# Mutational analysis of a nanobody directed at ribonuclease VapC

The target is the bacterial ribonuclease VapC: MIILDTNVLSELLRPAPEPRVEQWLSAQDGLNVYLTSISEAELRYGLAIMGNGKRRAALVDAVDSILREDLAGRILPFDSAAAQSYAAISAARRSAGRPIAQADCQIASIAHTRGASVATRNTPDFEGCEIDLINPWTTA

The starting nanobody, numbered sequentially rather than by an antibody scheme: QLQLVESGGGLVQAGGSLRLSCTASGSPEVMGWFRQGPGKEREFVAVIVRSGGRPYYVDSVKGRFTISRDNAKNTLYLQMNSLKSEDTAVYYCAALALVPDHPDYWGKGTRVTVSS

In silico complex, binder last:
């Protein structure tokens, strides 16, 4: 189980994604690739702040199609089990003088609860969260 | 850099048909067609996702235009039937960004002129 951080998701949704990231994703079993509701919220927020009009309406429909059809059942919620991991991770990072951003901590907590790896461009953001990390930009 | 090259434009009589093609140098997740008529702003026509989900159309072309893509050839199509003089425009192929801080990619356009 591999969870995509928001920066990996954002790269893949660009018109011309970095080839290394595309190649890395194509090498994965698609049924092993997951998103979180945290990254879904950030994607949907990005669409909501775009200019009004038919382009935005079309992109909302396209994102709905991708998320509901291509990733059906593979968008993981931030649930009560993840909330327990969140408290531990956030407290440990605070005590180390290296506070973790809320969104990153929520993603790390979902991954920790599930025994999943996190794919991210910025592996230092997730250090000390007791999860396996993958950087698709540097993993050939 | 992603490159988009349109073809298939031309002069056609009202009520006629025309098929536009757009070859891409990659495989964007979301592709679409836009058009700009004389003295008008560029407007959305249709969009389709790579996975072949349901296409989305502007109301004025529903039932007349069909967007499709051939992922093996990285080619986007627009089948235009029952053409009207109002469809006269430069048609642009686009690869659309799904993130707010990234620009879309555009072709140079292909001209469609519908004569009465």
């Amino acid at each position: 189980m591999i969870i995509l951080d928001t920066n990996v998701l954002s790269e893949l949704l660009r018109p011309a994604p970095e080839p290394r990231v595309e190649q890395w994703l194509s090498a994965q079993d698609g049924l092993n690739v997951y998103l979180t509701s945290i990254s879904e919220a950030e994607l949907r927020y990005g669409l909501a702040i775009m200019g009004n009009g038919k382009r935005r309406a079309a992109l909302v429909d396209a994102v709905d199609s991708i998320l509901r059809e291509d990733l059906a059942g593979r968008i993981l919620p931030f649930d009560s089990a993840a909330a327990q991991s969140y408290a531990a991770i956030s407290a440990a990072r605070r005590s180390a003088g290296r506070p973790i951003a809320q969104a990153d901590c929520q993603i790390a907590s979902i991954a920790h609860t599930r025994g999943a790896s996190v794919a991210t461009r910025n592996t230092p953001d997730f250090e000390g969260c007791e999860i396996d990390l993958i950087n698709p930009w540097t993993t050939a | 850099q992603l490159q988009l090259v349109e073809s298939g434009g031309g002069l056609v009589q009202a009520g006629g048909s025309l098929r536009l093609s757009c070859t891409a140098s990659g495989s964007p997740e979301v592709m679409g067609w836009f058009r700009q008529g004389p003295g008008k702003e560029r407007e959305f026509v249709a969009v389709i996702v790579r996975s072949g989900g349901r296409p989305y159309y502007v109301d004025s072309v529903k039932g007349r235009f069909t967007i499709s893509r051939d992922n093996a050839k990285n080619t986007l199509y627009l089948q235009m039937n029952s053409l009207k003089s109002e469809d006269t425009a430069v048609y642009y192929c686009a690869a659309l960004a799904l993130v707010p801080d990234h620009p879309d990619y555009w072709g140079k356009g292909t001209r469609v002129t519908v004569s009465s």

All structures and outcomes described here are computational predictions, and none rests on a binding measurement.

## 1. Arginine 50 to histidine and alanine 97 to isoleucine

The first mutant changes arginine 50 to histidine in the nanobody's second binding loop (CDR2) and alanine 97 to isoleucine in its third (CDR3). Arg50 grazes target Glu22, while Ala97 rests against Pro15 in a target loop. Next to the starting design, the mutant is predicted to bind far worse. No reliable complex emerges, so its contacts are unknown. The branched isoleucine may crowd target Pro15, although either mutation could be responsible. The starting design remains the current lead.

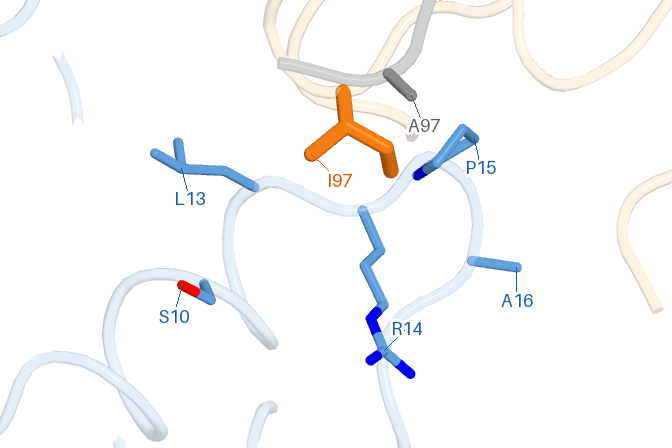
Alanine 97 to isoleucine, overlaid on the earlier pose, with the old side chain gray, the new one orange and target residues, including Leu13, Arg14 and Pro15, blue. Only one of the repeated predictions is pictured each time, with dashes for its possible hydrogen bonds; the discussion ignores those that don't recur across predictions.

## 2. Arginine 54 to tyrosine and alanine 97 to valine

This mutant combines arginine 54 to tyrosine, at a CDR2 position that brushes target Asp61, with alanine 97 to valine, beside target Pro15. Modeling suggests that the nanobody loses much of its affinity, and both mutations are dropped. Again the binding geometry is uncertain. Both mutants so far put a β-branched residue at position 97, which hints at limited room there, but neither tests that change alone.

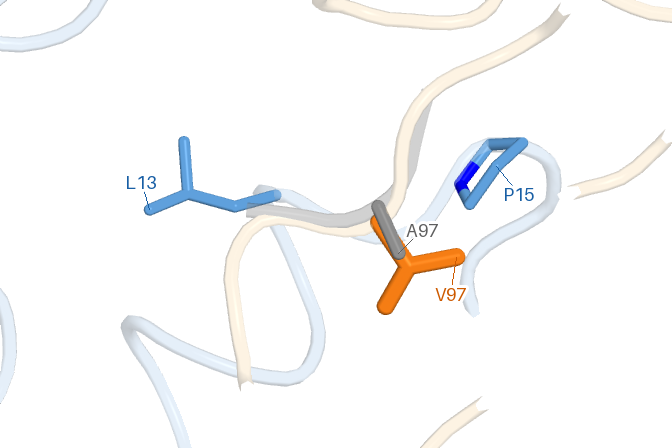
Alanine 97 to valine, with target Leu13 and Pro15.

## 3. Aspartate 104 to tyrosine

Aspartate 104 to tyrosine replaces a CDR3 residue that forms a salt bridge with target Arg55. Predicted binding trails that of the current lead by a wide margin, so Asp104 stays. The mutant cannot be placed on VapC with confidence. Loss of the charge pair is a likely cause, and the bulky neutral ring may add to the cost.

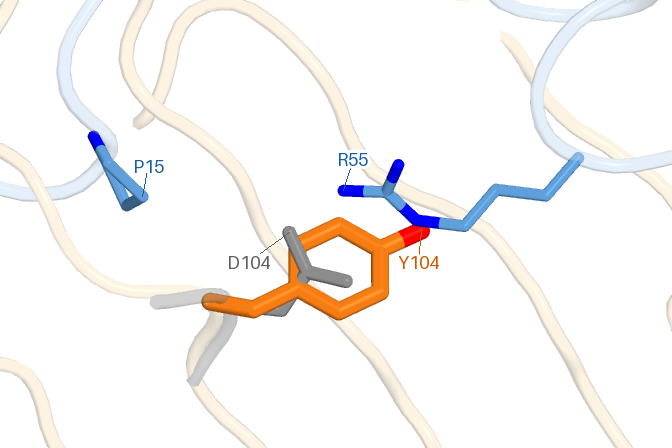
Aspartate 104 to tyrosine, overlaid on the earlier pose, with target Pro15 and Arg55.

## 4. Glutamate 29 to arginine and proline 100 to lysine

Glutamate 29 to arginine in CDR1 accompanies proline 100 to lysine in CDR3. Glu29 lies against target Ile66 and near the similarly charged Asp70, while Pro100 covers target Gly46 and Met50. Relative to the current lead, the pair makes the predicted interaction stronger, and this mutant takes its place.

Arg29 forms a salt bridge with target Glu22 and a hydrogen bond to the backbone of target Leu12. Lys100 contacts target Ile49, and nanobody Val58 now meets target Lys54. Exchanging a repulsive charge for a complementary one at position 29 plausibly explains the gain, though the two mutations are not tested separately.

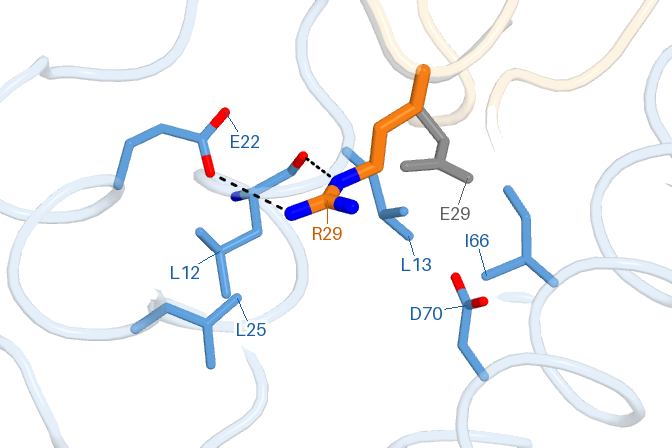
Glutamate 29 to arginine, with target residues including Leu12, Glu22, Ile66 and Asp70.

## 5. Arginine 50 to leucine

Arginine 50 to leucine removes a positive CDR2 side chain that only just reaches target Glu22. The mutation is expected to leave the nanobody a weaker binder and is not kept. Leu50 finds no lasting partner. Nanobody Arg29 loses its salt bridge to target Glu22, and Leu98 its backbone hydrogen bond to target Leu13, although His102 gains packing and a hydrogen bond with target Ser10. Arg50 may supply useful attraction to this acidic part of VapC even without close contact.

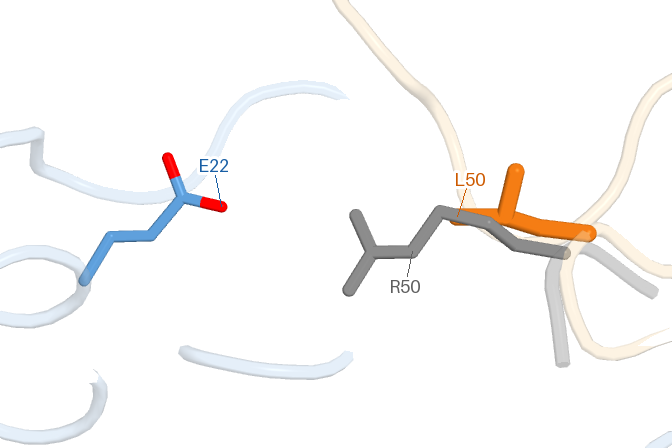
Arginine 50 to leucine, with target Glu22.

## 6. Leucine 96 to tryptophan and valine 99 to serine

Two CDR3 residues change together, leucine 96 to tryptophan and valine 99 to serine. Leu96 sits against target Leu59, and Val99 against target Ser10. Next to the current lead, the mutant is predicted to bind far worse, and it is set aside. It has no dependable bound structure. Tryptophan may be too large for the leucine's space, and serine offers less surface than valine, but their effects cannot be separated.

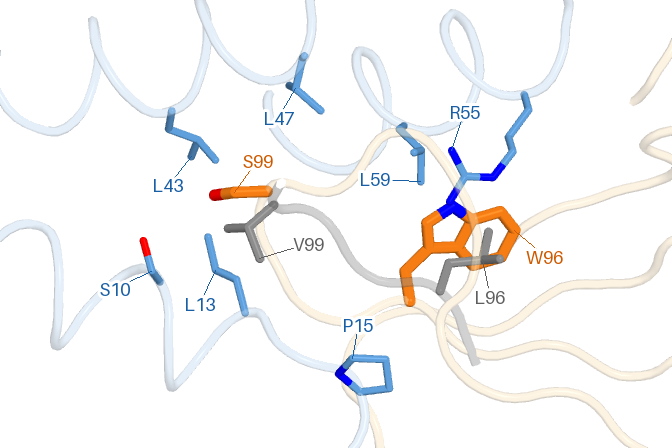
Leucine 96 to tryptophan and valine 99 to serine, overlaid on the earlier pose, with target residues including Ser10, Leu43 and Leu59.

## 7. Proline 103 to threonine

Proline 103 to threonine alters a CDR3 residue in marginal contact with target Pro15. Modeling suggests that the nanobody gains affinity, and Thr103 joins Arg29 and Lys100 in the current lead.

Threonine is just as peripheral as proline. Nanobody His102 gains packing and a hydrogen bond with target Ser10, while Arg29 loses its salt bridge to target Glu22 and Leu98 its backbone hydrogen bond to target Leu13. The same shifts accompany the opposite outcome in mutant 5, so they do not explain the gain. Removing the proline ring may let the loop settle more comfortably.

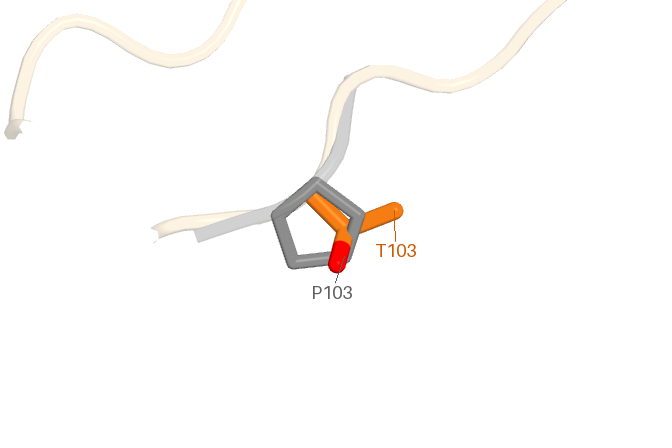
Proline 103 to threonine, with no target residue near enough to be drawn.

## 8. Valine 49 to threonine

Valine 49 to threonine introduces a hydroxyl where CDR2 meets Ala62 and Ile66 on a target helix. Predicted binding resembles that of the current lead, which keeps Val49. Thr49 touches only target Ala62, while nanobody Arg29 gains contact with target Leu13 and Ser51 a hydrogen bond to target Glu69. Threonine's similarity to valine in shape probably makes the added polarity tolerable.

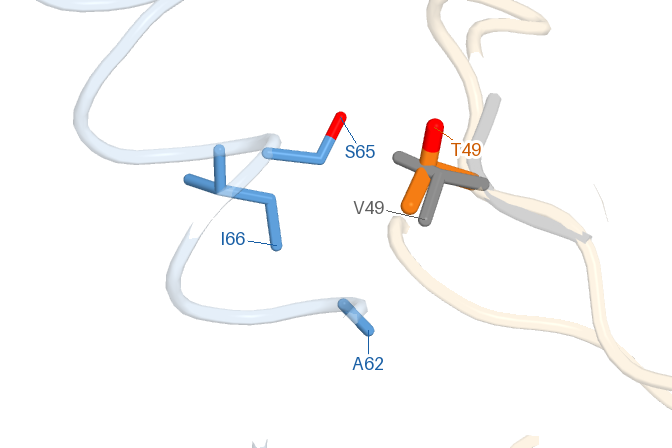
Valine 49 to threonine, with target Ala62, Ser65 and Ile66.

## 9. Valine 30 to tryptophan and serine 51 to phenylalanine

Valine 30 to tryptophan and serine 51 to phenylalanine place aromatic rings in CDR1 and CDR2. Val30 abuts target Ala62, and Ser51 skims target Glu69 and Asp70. Relative to the current lead, the mutations make the computed interaction far weaker, and neither is retained. With no trustworthy complex to inspect, the cause is uncertain. Tryptophan could collide with the target helix, and phenylalanine is a poor partner for carboxylates.

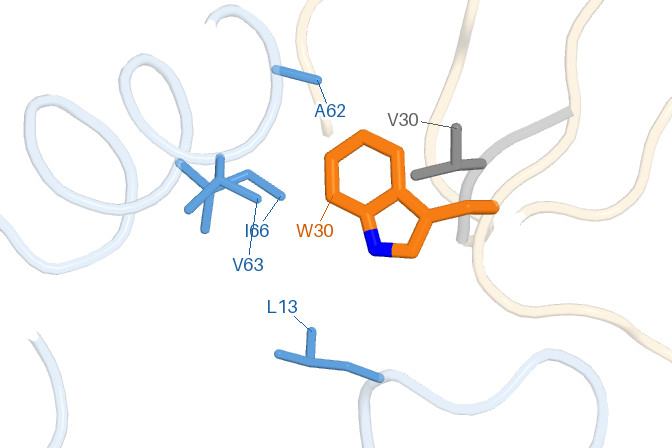
Valine 30 to tryptophan, with target Leu13, Ala62, Val63 and Ile66.

## 10. Arginine 54 to lysine and alanine 97 to serine

Arginine 54 to lysine preserves the charge that brushes target Asp61, while alanine 97 to serine adds a hydroxyl against target Pro15. The pair is predicted to leave the nanobody a weaker binder, so the current lead stands.

Lys54 makes no persistent contact, and Ser97 still meets target Pro15. Nanobody Arg29 and Leu98 recover their bonds to target Glu22 and Leu13, respectively, but His102 disengages from target Ser10. The cost could come from lysine's shorter reach or from placing a polar group against the nonpolar proline ring.

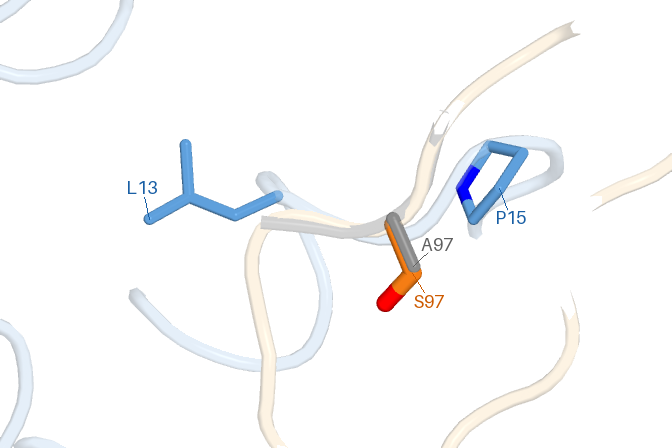
Alanine 97 to serine, with target Leu13 and Pro15.

## 11. Valine 49 to tyrosine

Valine 49 to tyrosine enlarges the CDR2 side chain facing target Ala62 and Ile66. Next to the current lead, this mutant is expected to bind far worse, and it is discarded. Tyr49 keeps only the Ala62 contact. Nanobody Pro28 reaches target Pro15, but Val30, Phe34 and Phe44 lose contact with target Ala62, Arg55 and Ala58, respectively. Since threonine is tolerated here, size is the likely problem, with the ring wedging the nanobody away from the helix.

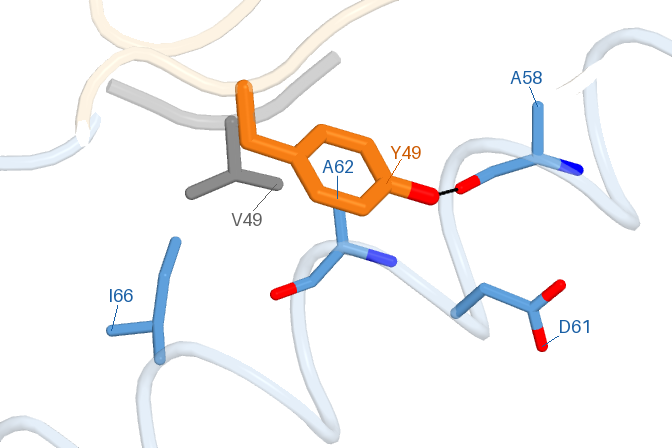
Valine 49 to tyrosine, with target Ala58, Asp61, Ala62 and Ile66.

## 12. Histidine 102 to leucine and tyrosine 105 to threonine

Histidine 102 to leucine and tyrosine 105 to threonine both fall in CDR3. His102 lies against target Ser10 and Arg14 and hydrogen-bonds to both, while Tyr105 leans on target Pro15. Modeling suggests a large loss of affinity, and the current lead is unchanged.

Leu102 still touches target Arg14, but its side chain cannot form hydrogen bonds, and Thr105 scarcely reaches Pro15. Nanobody Arg29 regains its salt bridge with target Glu22, and the Ala97 backbone hydrogen-bonds to target Arg55. These additions apparently cannot offset the combined loss of polar and aromatic contacts.

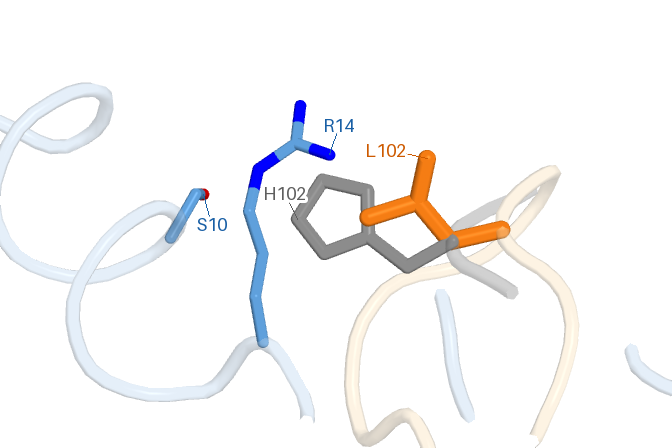
Histidine 102 to leucine, with target Ser10 and Arg14.

## 13. Leucine 98 to lysine

Leucine 98 to lysine changes the CDR3 residue nestled among target Leu13, Leu59 and Val63. Computed binding falls far behind that of the current lead, so Leu98 is kept. No credible bound arrangement is found. The likely reason is the cost of burying a charged amine in a hydrophobic patch.

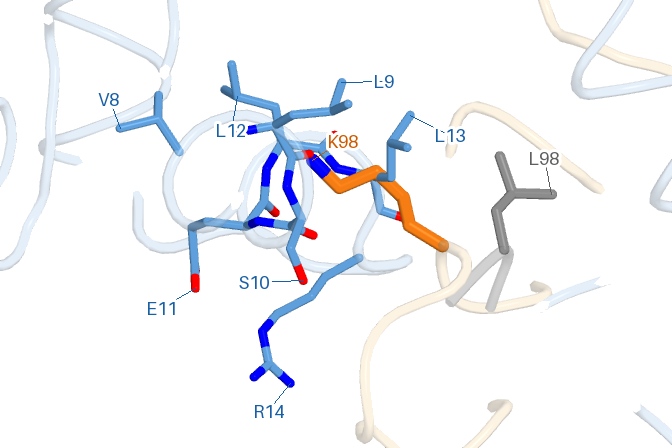
Leucine 98 to lysine, overlaid on the earlier pose, with target residues Val8 through Arg14.

## 14. Alanine 95 to isoleucine

Alanine 95 to isoleucine extends a side chain near the start of CDR3 that lightly touches target Pro15. Relative to the current lead, the mutation makes the modeled interaction far weaker, and it is not adopted. Ile95 now presses against Pro15 and nanobody Leu2 reaches target Ala16, but nanobody Ala97 loses its own contact with Pro15. This exchange hardly explains so large a decline, though the added bulk may distort CDR3.

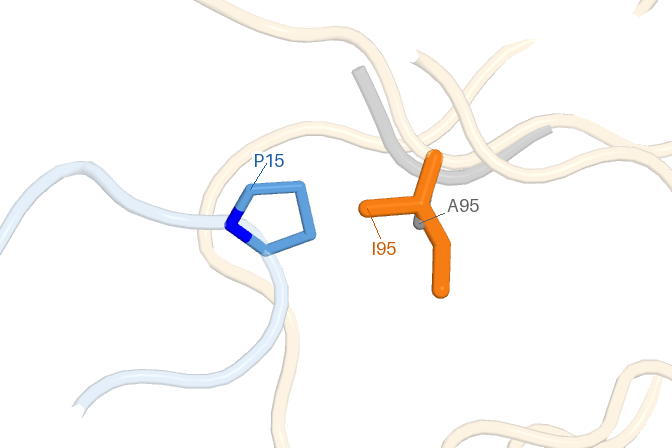
Alanine 95 to isoleucine, with target Pro15.

## 15. Valine 99 to glutamine and lysine 100 to proline

Valine 99 to glutamine is paired with lysine 100 to proline, which restores the starting residue at that CDR3 position. Val99 contacts target Ser10, and Lys100 target Ile49. The pair is predicted to leave the nanobody a stronger binder, and it becomes the current lead.

Gln99 lies along target Leu43 and hydrogen-bonds to its backbone, while Pro100 fits against target Gly46, Ile49 and Met50. Nanobody Arg29 adds contact with target Leu13 and recovers its salt bridge with Glu22. Meanwhile, Ala97 parts from target Pro15, and His102 loses its hydrogen bond to target Arg14. The long amide and compact ring probably suit this helix together, and neither can be credited alone.

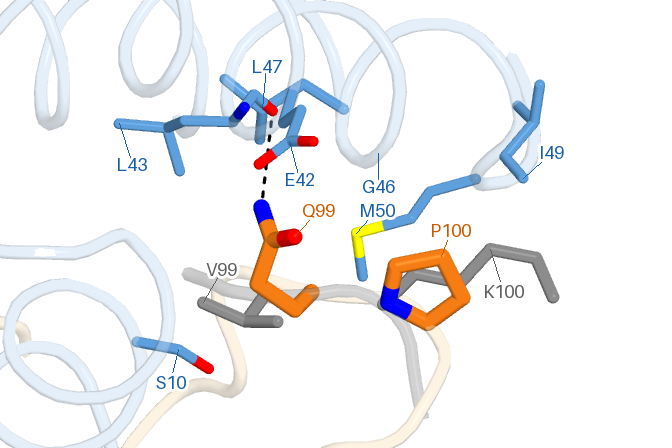
Valine 99 to glutamine and lysine 100 to proline, with target residues including Ser10, Leu43, Gly46, Ile49 and Met50.

## The resulting design and the preferences of VapC

Mutant 15 is the best design overall and is predicted to bind far better than the starting nanobody. Its net mutations are glutamate 29 to arginine, valine 99 to glutamine and proline 103 to threonine.

Its sequence: QLQLVESGGGLVQAGGSLRLSCTASGSPRVMGWFRQGPGKEREFVAVIVRSGGRPYYVDSVKGRFTISRDNAKNTLYLQMNSLKSEDTAVYYCAALALQPDHTDYWGKGTRVTVSS

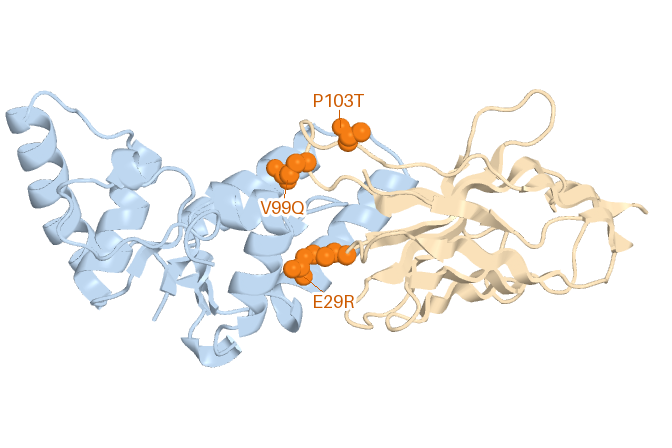
The whole final complex, with VapC pale blue, the nanobody pale orange and side chains that differ from the start as orange spheres.

The predictions favor a hydrophobic center, with nanobody Leu96 against target Leu59 and Leu98 among target Leu13, Leu59 and Val63. Compact side chains at nanobody positions 30 and 49 suit the helix around target Ala62, while framework residues Phe34, Phe44, Val47, Tyr56 and Val58 cover the target stretch from Lys54 to Asp61.

Around this center, they favor complementary charges and hydrogen bonds. In the final model, nanobody Arg29 pairs with target Glu22 and Asp70, Arg50 with target Glu22, and Asp104 with target Arg55. Nanobody Ser51 and His102 hydrogen-bond to target Asp70 and Ser10, respectively. The preferred CDR3 also carries Gln99 and Pro100 together, threonine rather than proline at 103, and Tyr105 beside target Pro15 and Ala16.

The predictions argue against lysine at nanobody position 98, bulky residues at 49 or 95, and removal of the charges at 50 or 104. Less certainly, because the evidence comes from double mutants, they discourage enlarging residues 30, 51, 96 or 97 and giving up the polar and aromatic side chains at 102 and 105.